A minibinder for yeast FPR2, mutation by mutation

The target was the peptidyl-prolyl cis-trans isomerase FPR2 from Saccharomyces cerevisiae: GSLSDLEIGIIKRIPVEDCLIKAMPGDKVKVHYTGSLLESGTVFDSSYSRGSPIAFELGVGRVIKGWDQGVAGMCVGEKRKLQIPSSLAYGERGVPGVIPPSADLVFDVELVDVKSAA

The starting design was a helical minibinder of 92 residues: MKSLPEQLMEVLFKIVERLKELAKENGWSKEDFKAMERVFSLIYQIIDLGADDVELSKQKVKSVAEEHGIEFDEELEKLKNRFFELQKLIQQ

Structure prediction before any mutation:
């Protein structure tokens, strides 16, 4: 891949007065996503086709680094486009049969819910 | 020192290598091999992205194996058990 850094684009912005809850490290978040390979545009996974968002604890390494960095600070309802270099994703190894070696990834993510840690 | 997700990735690659050997030894179709490779790889990817149900993962692997007429040998069974053990540890 050719990306050197995480690139974050805003697909759907939440106005400040409507941003009631932001995702912070330590929070449990629910995220819908569609993931694709940057070079080909091939979609390799989507929570929408499974019919439910995924839930995870933010900022603790439970997901690829590009997600821990790119989901932090999202308002509930916000949509972002994350362009993630392979070094912040699955690296030189990739994922057999799913993600090629050294693949840069694109995720369209939607923050569905946040449960604050404290 | 290897993190639990790194250990899981190493086991995934060992599973894929054993699947390749079994496919060659038993004459599996390309489609049968790819189905088994994909079910393990998708479980790994889902775990790394925060999905967490070990019992559902076990059932998915069993279902794909049954659908494609694939039997695990002793070595692959041990690798599979280690894979799910690591999944459980990551979720704790």
């Amino acid at each position: 891949g050719s990306l050197s850094d995480l690139e974050i684009g805003i697909i759907k912005r939440i106005p400040v007065e409507d941003c009631l809850i932001k995702a912070m490290p330590g929070d449990k978040v629910k995220v819908h996503y569609t993931g694709s390979l940057l070079e080909s545009g091939t979609v390799f996974d989507s929570s929408y086709s499974r019919g439910s968002p995924i839930a995870f604890e933010l900022g603790v390494g439970r997901v690829i680094k590009g997600w821990d960095q790119g989901v932090a600070g999202m308002c509930v309802g916000e949509k972002r486009k994350l362009q993630i270099p392979s070094s912040l994703a699955y690296g030189e190894r990739g994922v057999p049969g799913v993600i090629p070696p050294s693949a840069d990834l694109v995720f369209d993510v939607e923050l569905v819910d946040v449960k604050s840690a404290a | 020192m290897k993190s639990l997700p790194e250990q899981l990735m190493e086991v995934l690659f060992k599973i894929v290598e054993r699947l390749k050997e079994l496919a060659k030894e038993n004459g599996w179709s390309k489609e049968d091999f790819k189905a088994m490779e994909r079910v393990f790889s998708l479980i790994y990817q889902i775990i790394d992205l925060g999905a967490d149900d070990v019992e559902l993962s076990k059932q998915k692997v069993k279902s794909v194996a049954e659908e494609h007429g694939i039997e695990f040998d002793e070595e692959l069974e041990k690798l599979k058990n280690r894979f799910f053990e690591l999944q459980k540890l990551i979720q704790q």

The site comprised a hydrophobic pocket, lined by target residues including Y33, F44, V63, I64, W67 and Y90, and a neighbouring target loop running from R93 to I99. The binder's second helix put L49 into the pocket, with Y44, Q45 and D48 alongside, and met the loop through E37, S41 and L42. Its first helix covered target R93 and P96 with M9, L12, F13 and V16.

All structures and effects described here were computed, not measured, with each outcome resting on how a predicted interface was rated. Each candidate was made from the best design so far, called the reference, and compared with it. Mutations always refer to the binder.

1. In the model, E37→R, L49→V and D52→Y appeared to leave the binder worse at binding the target. The candidate could not be placed reliably, so its contacts were unknown. In the reference, binder E37 lay against target P96, L49 reached target Y33, V63 and W67, and D52 had no steady partner. Valine may have been too short for the pocket, but its effect could not be separated from those of the other mutations.

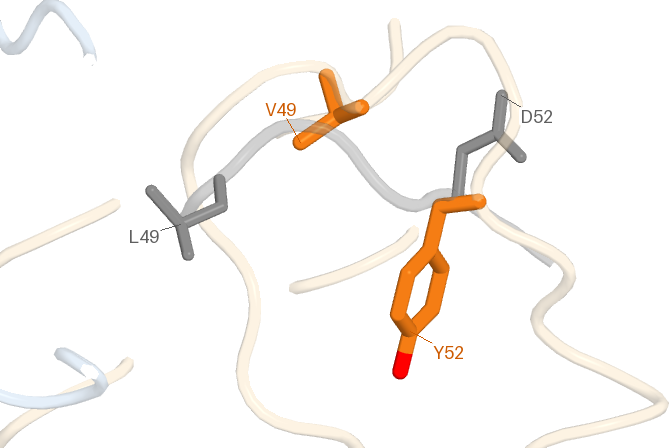
L49→V and D52→Y with the old binder laid onto the new pose, old side chains in gray and new ones in orange; target residues, elsewhere blue, are too distant to be drawn. These views use one predicted model apiece and draw its polar contacts as dashes; the text goes by what most predictions agree on, which may be fewer bonds.

2. With M9→T, S41→M and L49→Q, the binder was predicted to bind the target far less readily. Again there was no trustworthy pose. Binder M9 had rested on target R93, and S41 had made a hydrogen bond to the backbone of target P96. Methionine lacks serine's hydroxyl, and glutamine at 49 offered a polar amide to a greasy pocket, so there were several plausible causes. The starting design remained the reference.

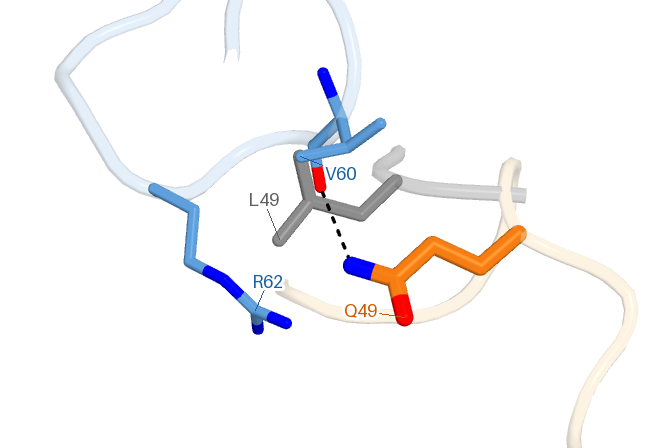
L49→Q with the old binder laid onto the new pose, shown with target V60 and R62.

3. Q45→I, I90→L and Q91→A yielded a binder expected to grip the target far more firmly than the reference. On the second helix, Q45 had lain against target F44 and Y90 and hydrogen-bonded to target D45. Isoleucine gave up that bond, kept both aromatic neighbours and added target V95, V98 and I99, surroundings well suited to a branched hydrocarbon. On the binder's fourth helix, position 90 still only grazed target R62, and position 91 lost its faint contact with it.

   Binder D48 and L49 let go of target V63, while D48 gained a hydrogen bond to target Y90, the I47 backbone bonded to target R62, and S41 met target V98. I45 seemed the likeliest contributor, although it was not tested alone. All three mutations were carried forward.

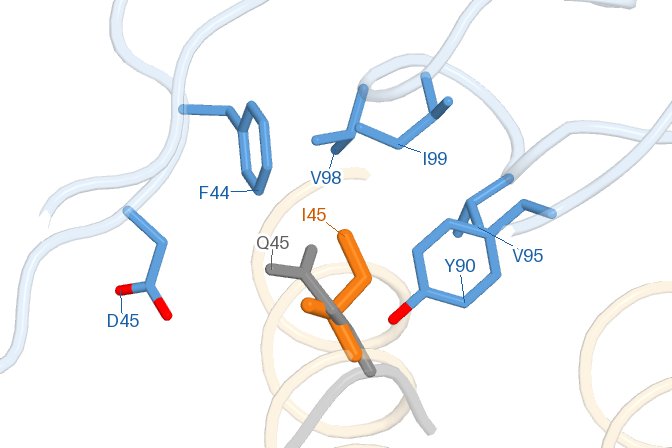
Q45→I with target F44, D45, Y90, V95, V98 and I99.

4. E6→Q, I45→V and I46→M appeared, as modelled, to make the binder worse at binding. The first removed a salt bridge from the first helix to target R93. Valine at 45, one carbon smaller than isoleucine, held target F44 and V95 but no longer reached Y90, V98 or I99, and binder L12 came off target P96. New contacts from M46 to target R50 and from the L90 backbone to target R62 apparently did not make up for these losses, and the reference stood.

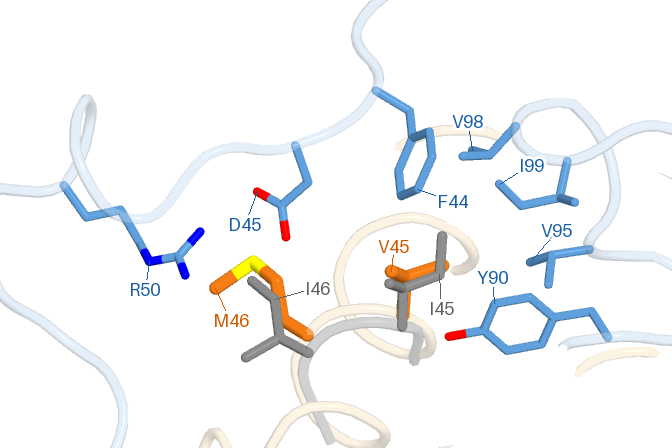
I45→V and I46→M with target F44, D45, R50, Y90, V95, V98 and I99.

5. After A51→F, L90→I and A91→G, the binder was predicted to bind more readily. In the loop following the second helix, A51 had only brushed target R62, whereas phenylalanine reached the hydrophobic side chain of target I54. Binder positions 90 and 91 stayed marginal. The second helix also engaged target I64, through a main-chain hydrogen bond from D48 and packing from L49, and the I45 backbone bonded to target Y90. The new ring may have helped seat the helix, though the gain belonged to the whole set. This candidate became the reference.

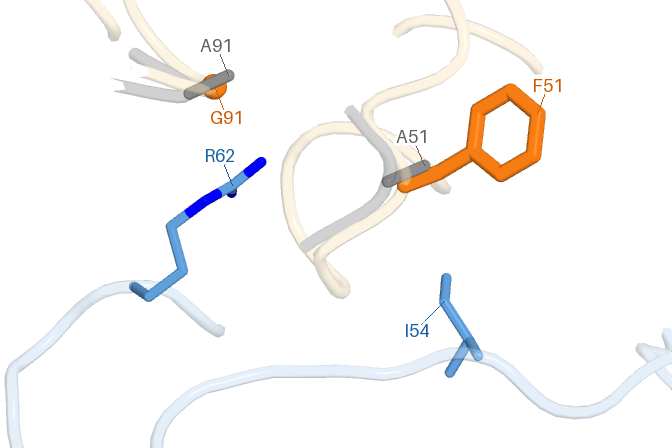
A51→F and A91→G with target I54 and R62.

6. E37→W alone gave a binder computed to grip far less firmly than the reference. Glutamate had lain against target P96, and with tryptophan the model found no dependable arrangement of the complex. A bulky, rigid ring may be awkward beside this target loop, but there were no reliable contacts to confirm that. The mutation was dropped.

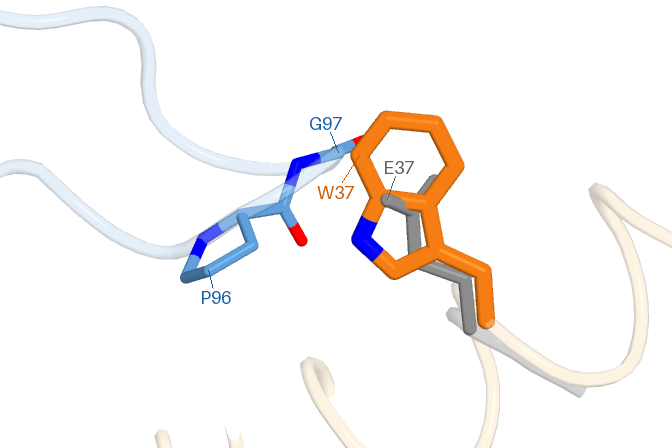
E37→W with target P96 and G97.

7. In the model, V16→L left the binder no better or worse at binding. Either side chain reached target P96 from the first helix. Around it, binder E37 and R38 picked up target G97 and F51 met target R50, while L12 lost target P96 and I45 lost both target F44 and its backbone bond to target Y90. The larger residue seemed to redistribute contacts without net benefit, and V16 was retained.

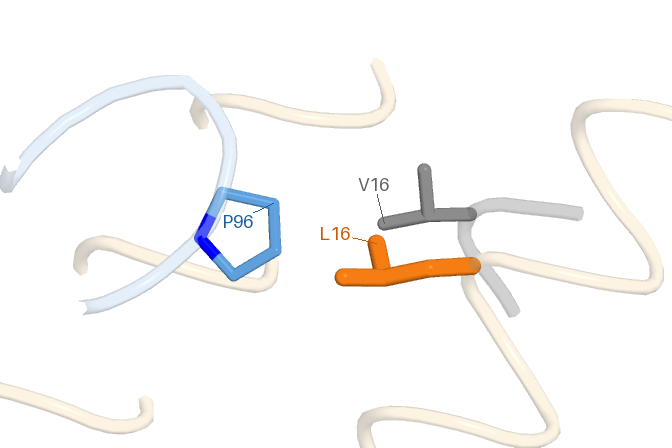
V16→L with target P96.

8. Carrying L12→W, D48→W and L49→M, the binder was expected to bind far less readily. W12 added target V95 to the existing P96 contact, and M49 kept leucine's pocket partners, target Y33, I64, W67 and F107. W48 preserved the main-chain bond to target I64 and lay against target R62 and Y90, but lost aspartate's hydrogen bond to Y90. These contacts did not explain so large a drop. Crowding by the indoles or the flexibility of methionine were possible costs, and none of the mutations was kept.

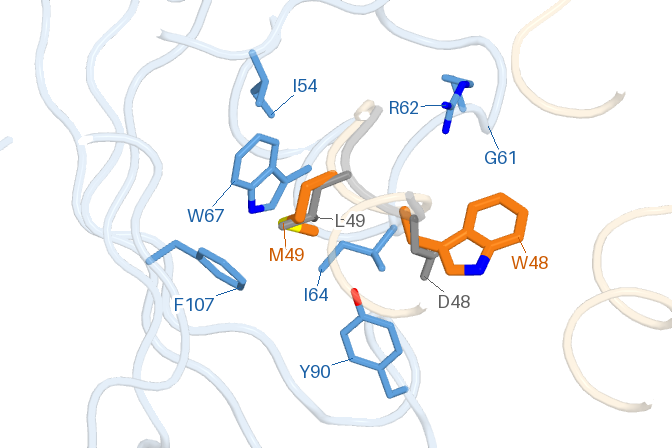
L49→M and D48→W with target I54, G61, R62, I64, W67, Y90 and F107.

9. M9→L, R38→V and G50→F produced a binder with a far weaker predicted grip than the reference. No convincing pose emerged. Binder M9 had covered target R93, R38 had skirted target F44 and G97, and G50 had sat close to target I54, A55, F56, R62 and V63. A glycine just past the end of a helix often allows a tight turn or a close approach, either of which phenylalanine could have spoiled. That remained a guess, and the reference was unchanged.

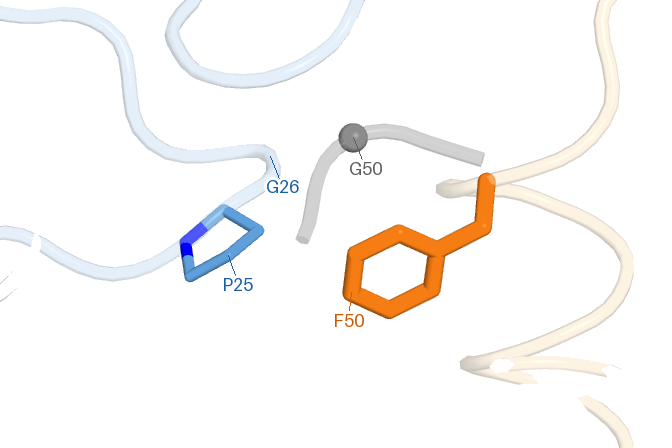
G50→F with the old binder laid onto the new pose, shown with target P25 and G26.

10. L12→Y, F13→D and F51→L appeared to leave the modelled binder far worse at binding. Y12 still met target P96. D13 exchanged phenylalanine's packing against target R93 and P96 for a salt bridge to R93, and L51 lost target I54, merely skimming R50 and R62. Although binder I46 gained target D45, binder V16, Y44 and I45 lost target P96, Y90 and F44, respectively. This widespread loosening probably outweighed the new charge pair, and the candidate was set aside.

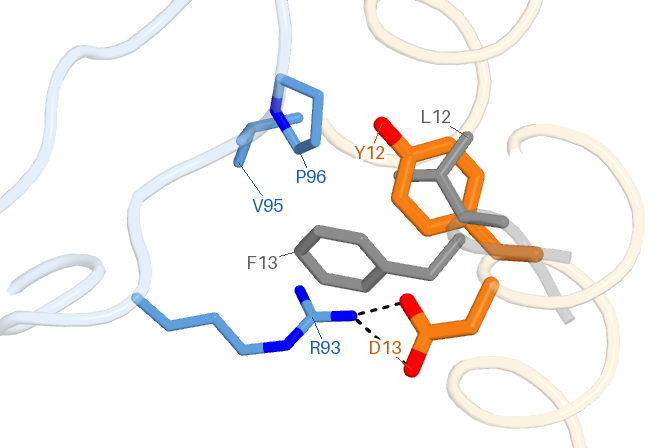
L12→Y and F13→D with target R93, V95 and P96.

11. With L12→M, E37→H and F51→M, the binder was computed to bind far less readily. Its placement was too uncertain for contacts to be read. The mutations altered both ends of the interface, where binder L12 and E37 had met target P96 and F51 had met target I54. Adding a ring at 37 or removing one at 51 could each have hurt, and the reference was kept.

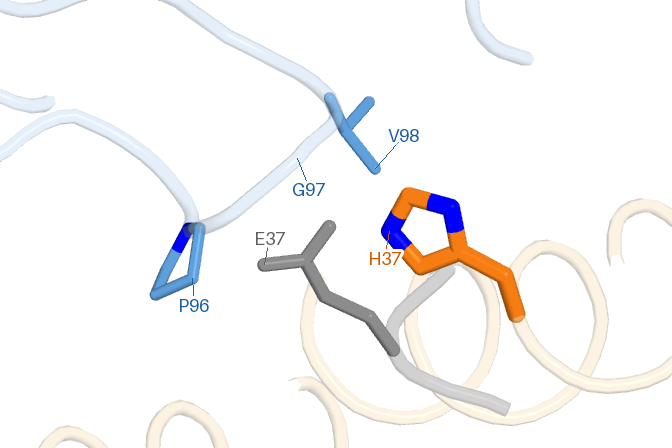
E37→H with target P96, G97 and V98.

12. L12→F, D48→R and L49→Y yielded a binder predicted to hold the target far less firmly than the reference. F12 touched target V95 as well as P96. R48 hydrogen-bonded to the backbone of target G61, R62 and V63, in place of aspartate's bonds to target I64 and Y90. Y49 stayed among the pocket aromatics but traded target I64 for I54.

    The binder's C-terminal end gained contacts with target R62, while M9 lost target R93 and I45 lost target F44 and its bond to target Y90. One reading was that the larger, more polar tyrosine unseated the second helix, though no single mutation could be blamed. None was carried forward.

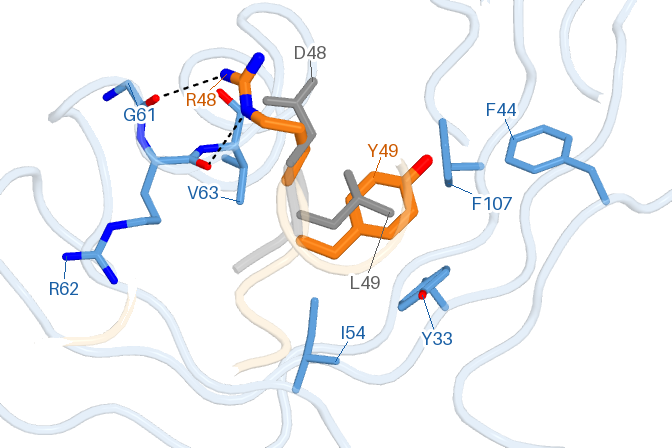
L49→Y and D48→R with target Y33, F44, I54, G61, R62, V63 and F107.

13. In the model, F51→W appeared to make the binder better at binding. Packing against target I54 gave way to a hydrogen bond from the backbone of binder W51 to target R62. As the only mutation, it could be credited with the gain. Since the bond came from the main chain, the indole may have acted indirectly, by favoring a loop position that presented the backbone to the target. This candidate became the reference.

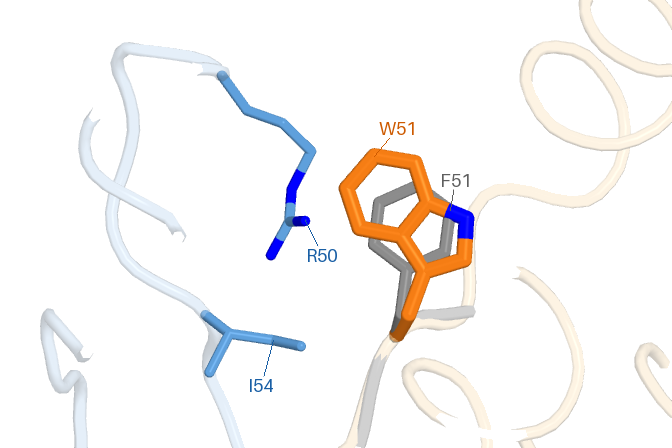
F51→W with target R50 and I54.

14. After E37→M, the binder was predicted to bind slightly less readily. Methionine kept target P96 and added G97, and binder D48 gained a hydrogen bond to target Y90, so the contacts did not account for the small decline. A polar tip may simply suit this edge of the interface better. E37 stayed in the reference.

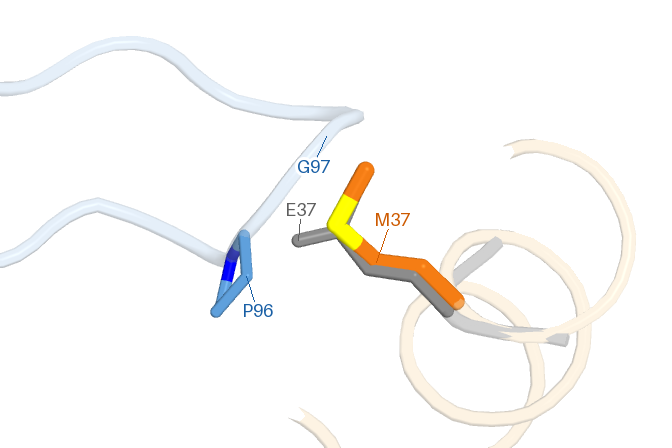
E37→M with target P96 and G97.

15. F13→Q, E37→W and I46→M gave a binder expected to grip far less firmly than the reference. This time W37 could be placed, lying on target P96 and G97 and hydrogen-bonding to the P96 backbone, and M46 reached target R50. Q13, however, lost target P96 and scarcely reached R93.

    Binder M9 spread onto target V95 and P96, but V16 left that proline, L42 moved from target V98 to D45, and I45 lost its backbone bond to target Y90. Tryptophan may have won its contacts at its neighbours' expense, consistent with its poor showing alone. The reference held.

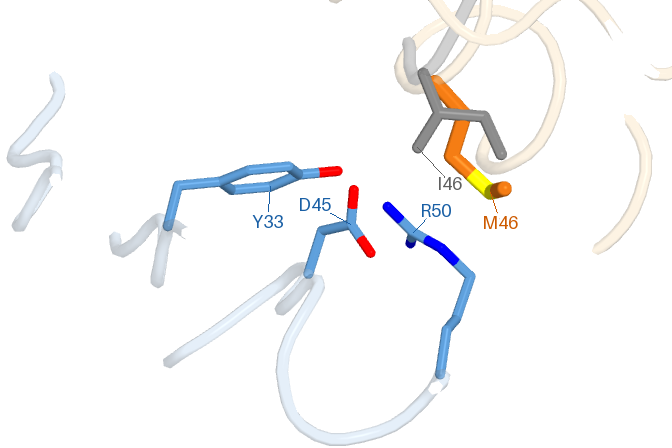
I46→M with target Y33, D45 and R50.

16. As modelled, I90→Q left the binder worse at binding. Both side chains made only glancing contact with target R62 from the fourth helix. Farther away, binder I45 lost its backbone bond to target Y90, while M9 gained target V95, R38 bonded to the backbone of target F44, and D48 bonded to target Y90. The contacts offered no clear explanation, although isoleucine might have supported the binder's own fold. I90 was retained.

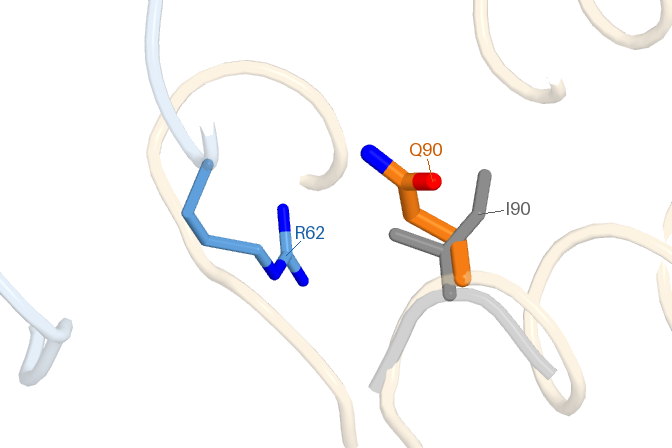
I90→Q with target R62.

17. With F13→E, E37→Q and D48→R, the binder was predicted to bind more readily. E13 replaced the aromatic packing on target R93 and P96 with a salt bridge to R93, while binder M9 extended over target V95 and P96, perhaps compensating for the missing ring. Q37 stayed against target P96. R48 preserved both the main-chain bond to target I64 and the packing against I64 and Y90.

    Arginine had sat differently in candidate 12, where its binder neighbours included Y49 and F51, so its fit seemed to depend on context. Likewise, an acid at 13 had paired with target R93 in candidate 10 without rescuing it. The gain could be assigned only to the three mutations together, and all were kept.

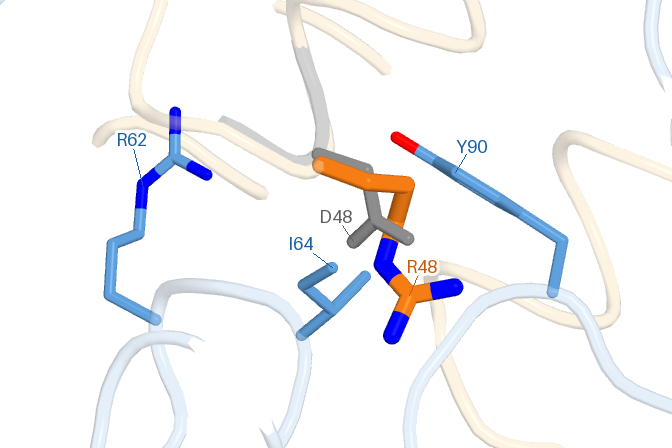
D48→R with target R62, I64 and Y90.

Candidate 17 was the best design overall and was predicted to bind far better than the start. It differed from the start by F13→E, E37→Q, Q45→I, D48→R, A51→W and Q91→G, and its interface was modelled with confidence.

Its sequence was: MKSLPEQLMEVLEKIVERLKELAKENGWSKEDFKAMQRVFSLIYIIIRLGWDDVELSKQKVKSVAEEHGIEFDEELEKLKNRFFELQKLIGQ

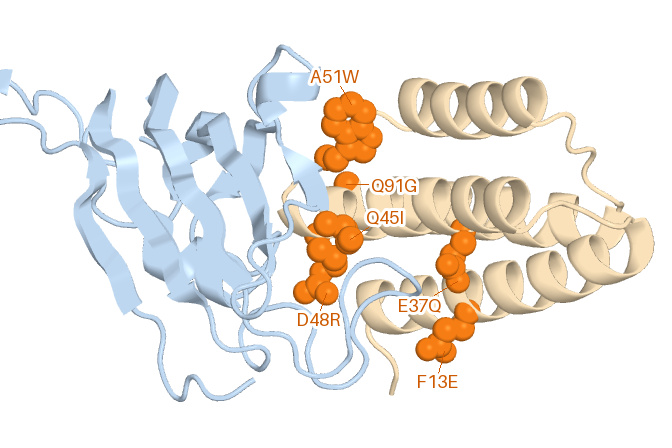
The whole final complex, with the target in pale blue, the binder in pale orange and the side chains that differ from the start as orange spheres.

Taken together, the predictions favored a binder whose second helix brought aliphatic side chains to the target's aromatic pocket. Binder L49 sat against target Y33, I64, W67 and F107, and I45 spanned target F44, Y90, V95, V98 and I99, with binder Y44 alongside. Main-chain hydrogen bonds surrounded this core, from binder I45 to target Y90, from I47 and W51 to target R62, and from position 48 to target I64. Aspartate or arginine could serve at binder position 48, and single mutations favored tryptophan over phenylalanine at 51 and isoleucine over glutamine at 90.

At the target loop, the favored arrangement covered P96 with the medium-sized hydrophobic residues M9, L12 and V16 of the binder, with leucine equally acceptable at 16. It also kept serine at 41 to bond to that proline's backbone, and a flexible polar residue, glutamate or glutamine, at 37. Glutamate at binder position 13 paired with target R93 in the best combination.

The clearest thing to avoid in the binder was tryptophan at 37. The predictions also went against every candidate that replaced M9, L12, S41, L49 or G50, or shortened I45, although those mutations always came with others. Extra bulk and extra contacts were poor guides by themselves, and the favored designs kept the pocket filled and the target loop covered at the same time.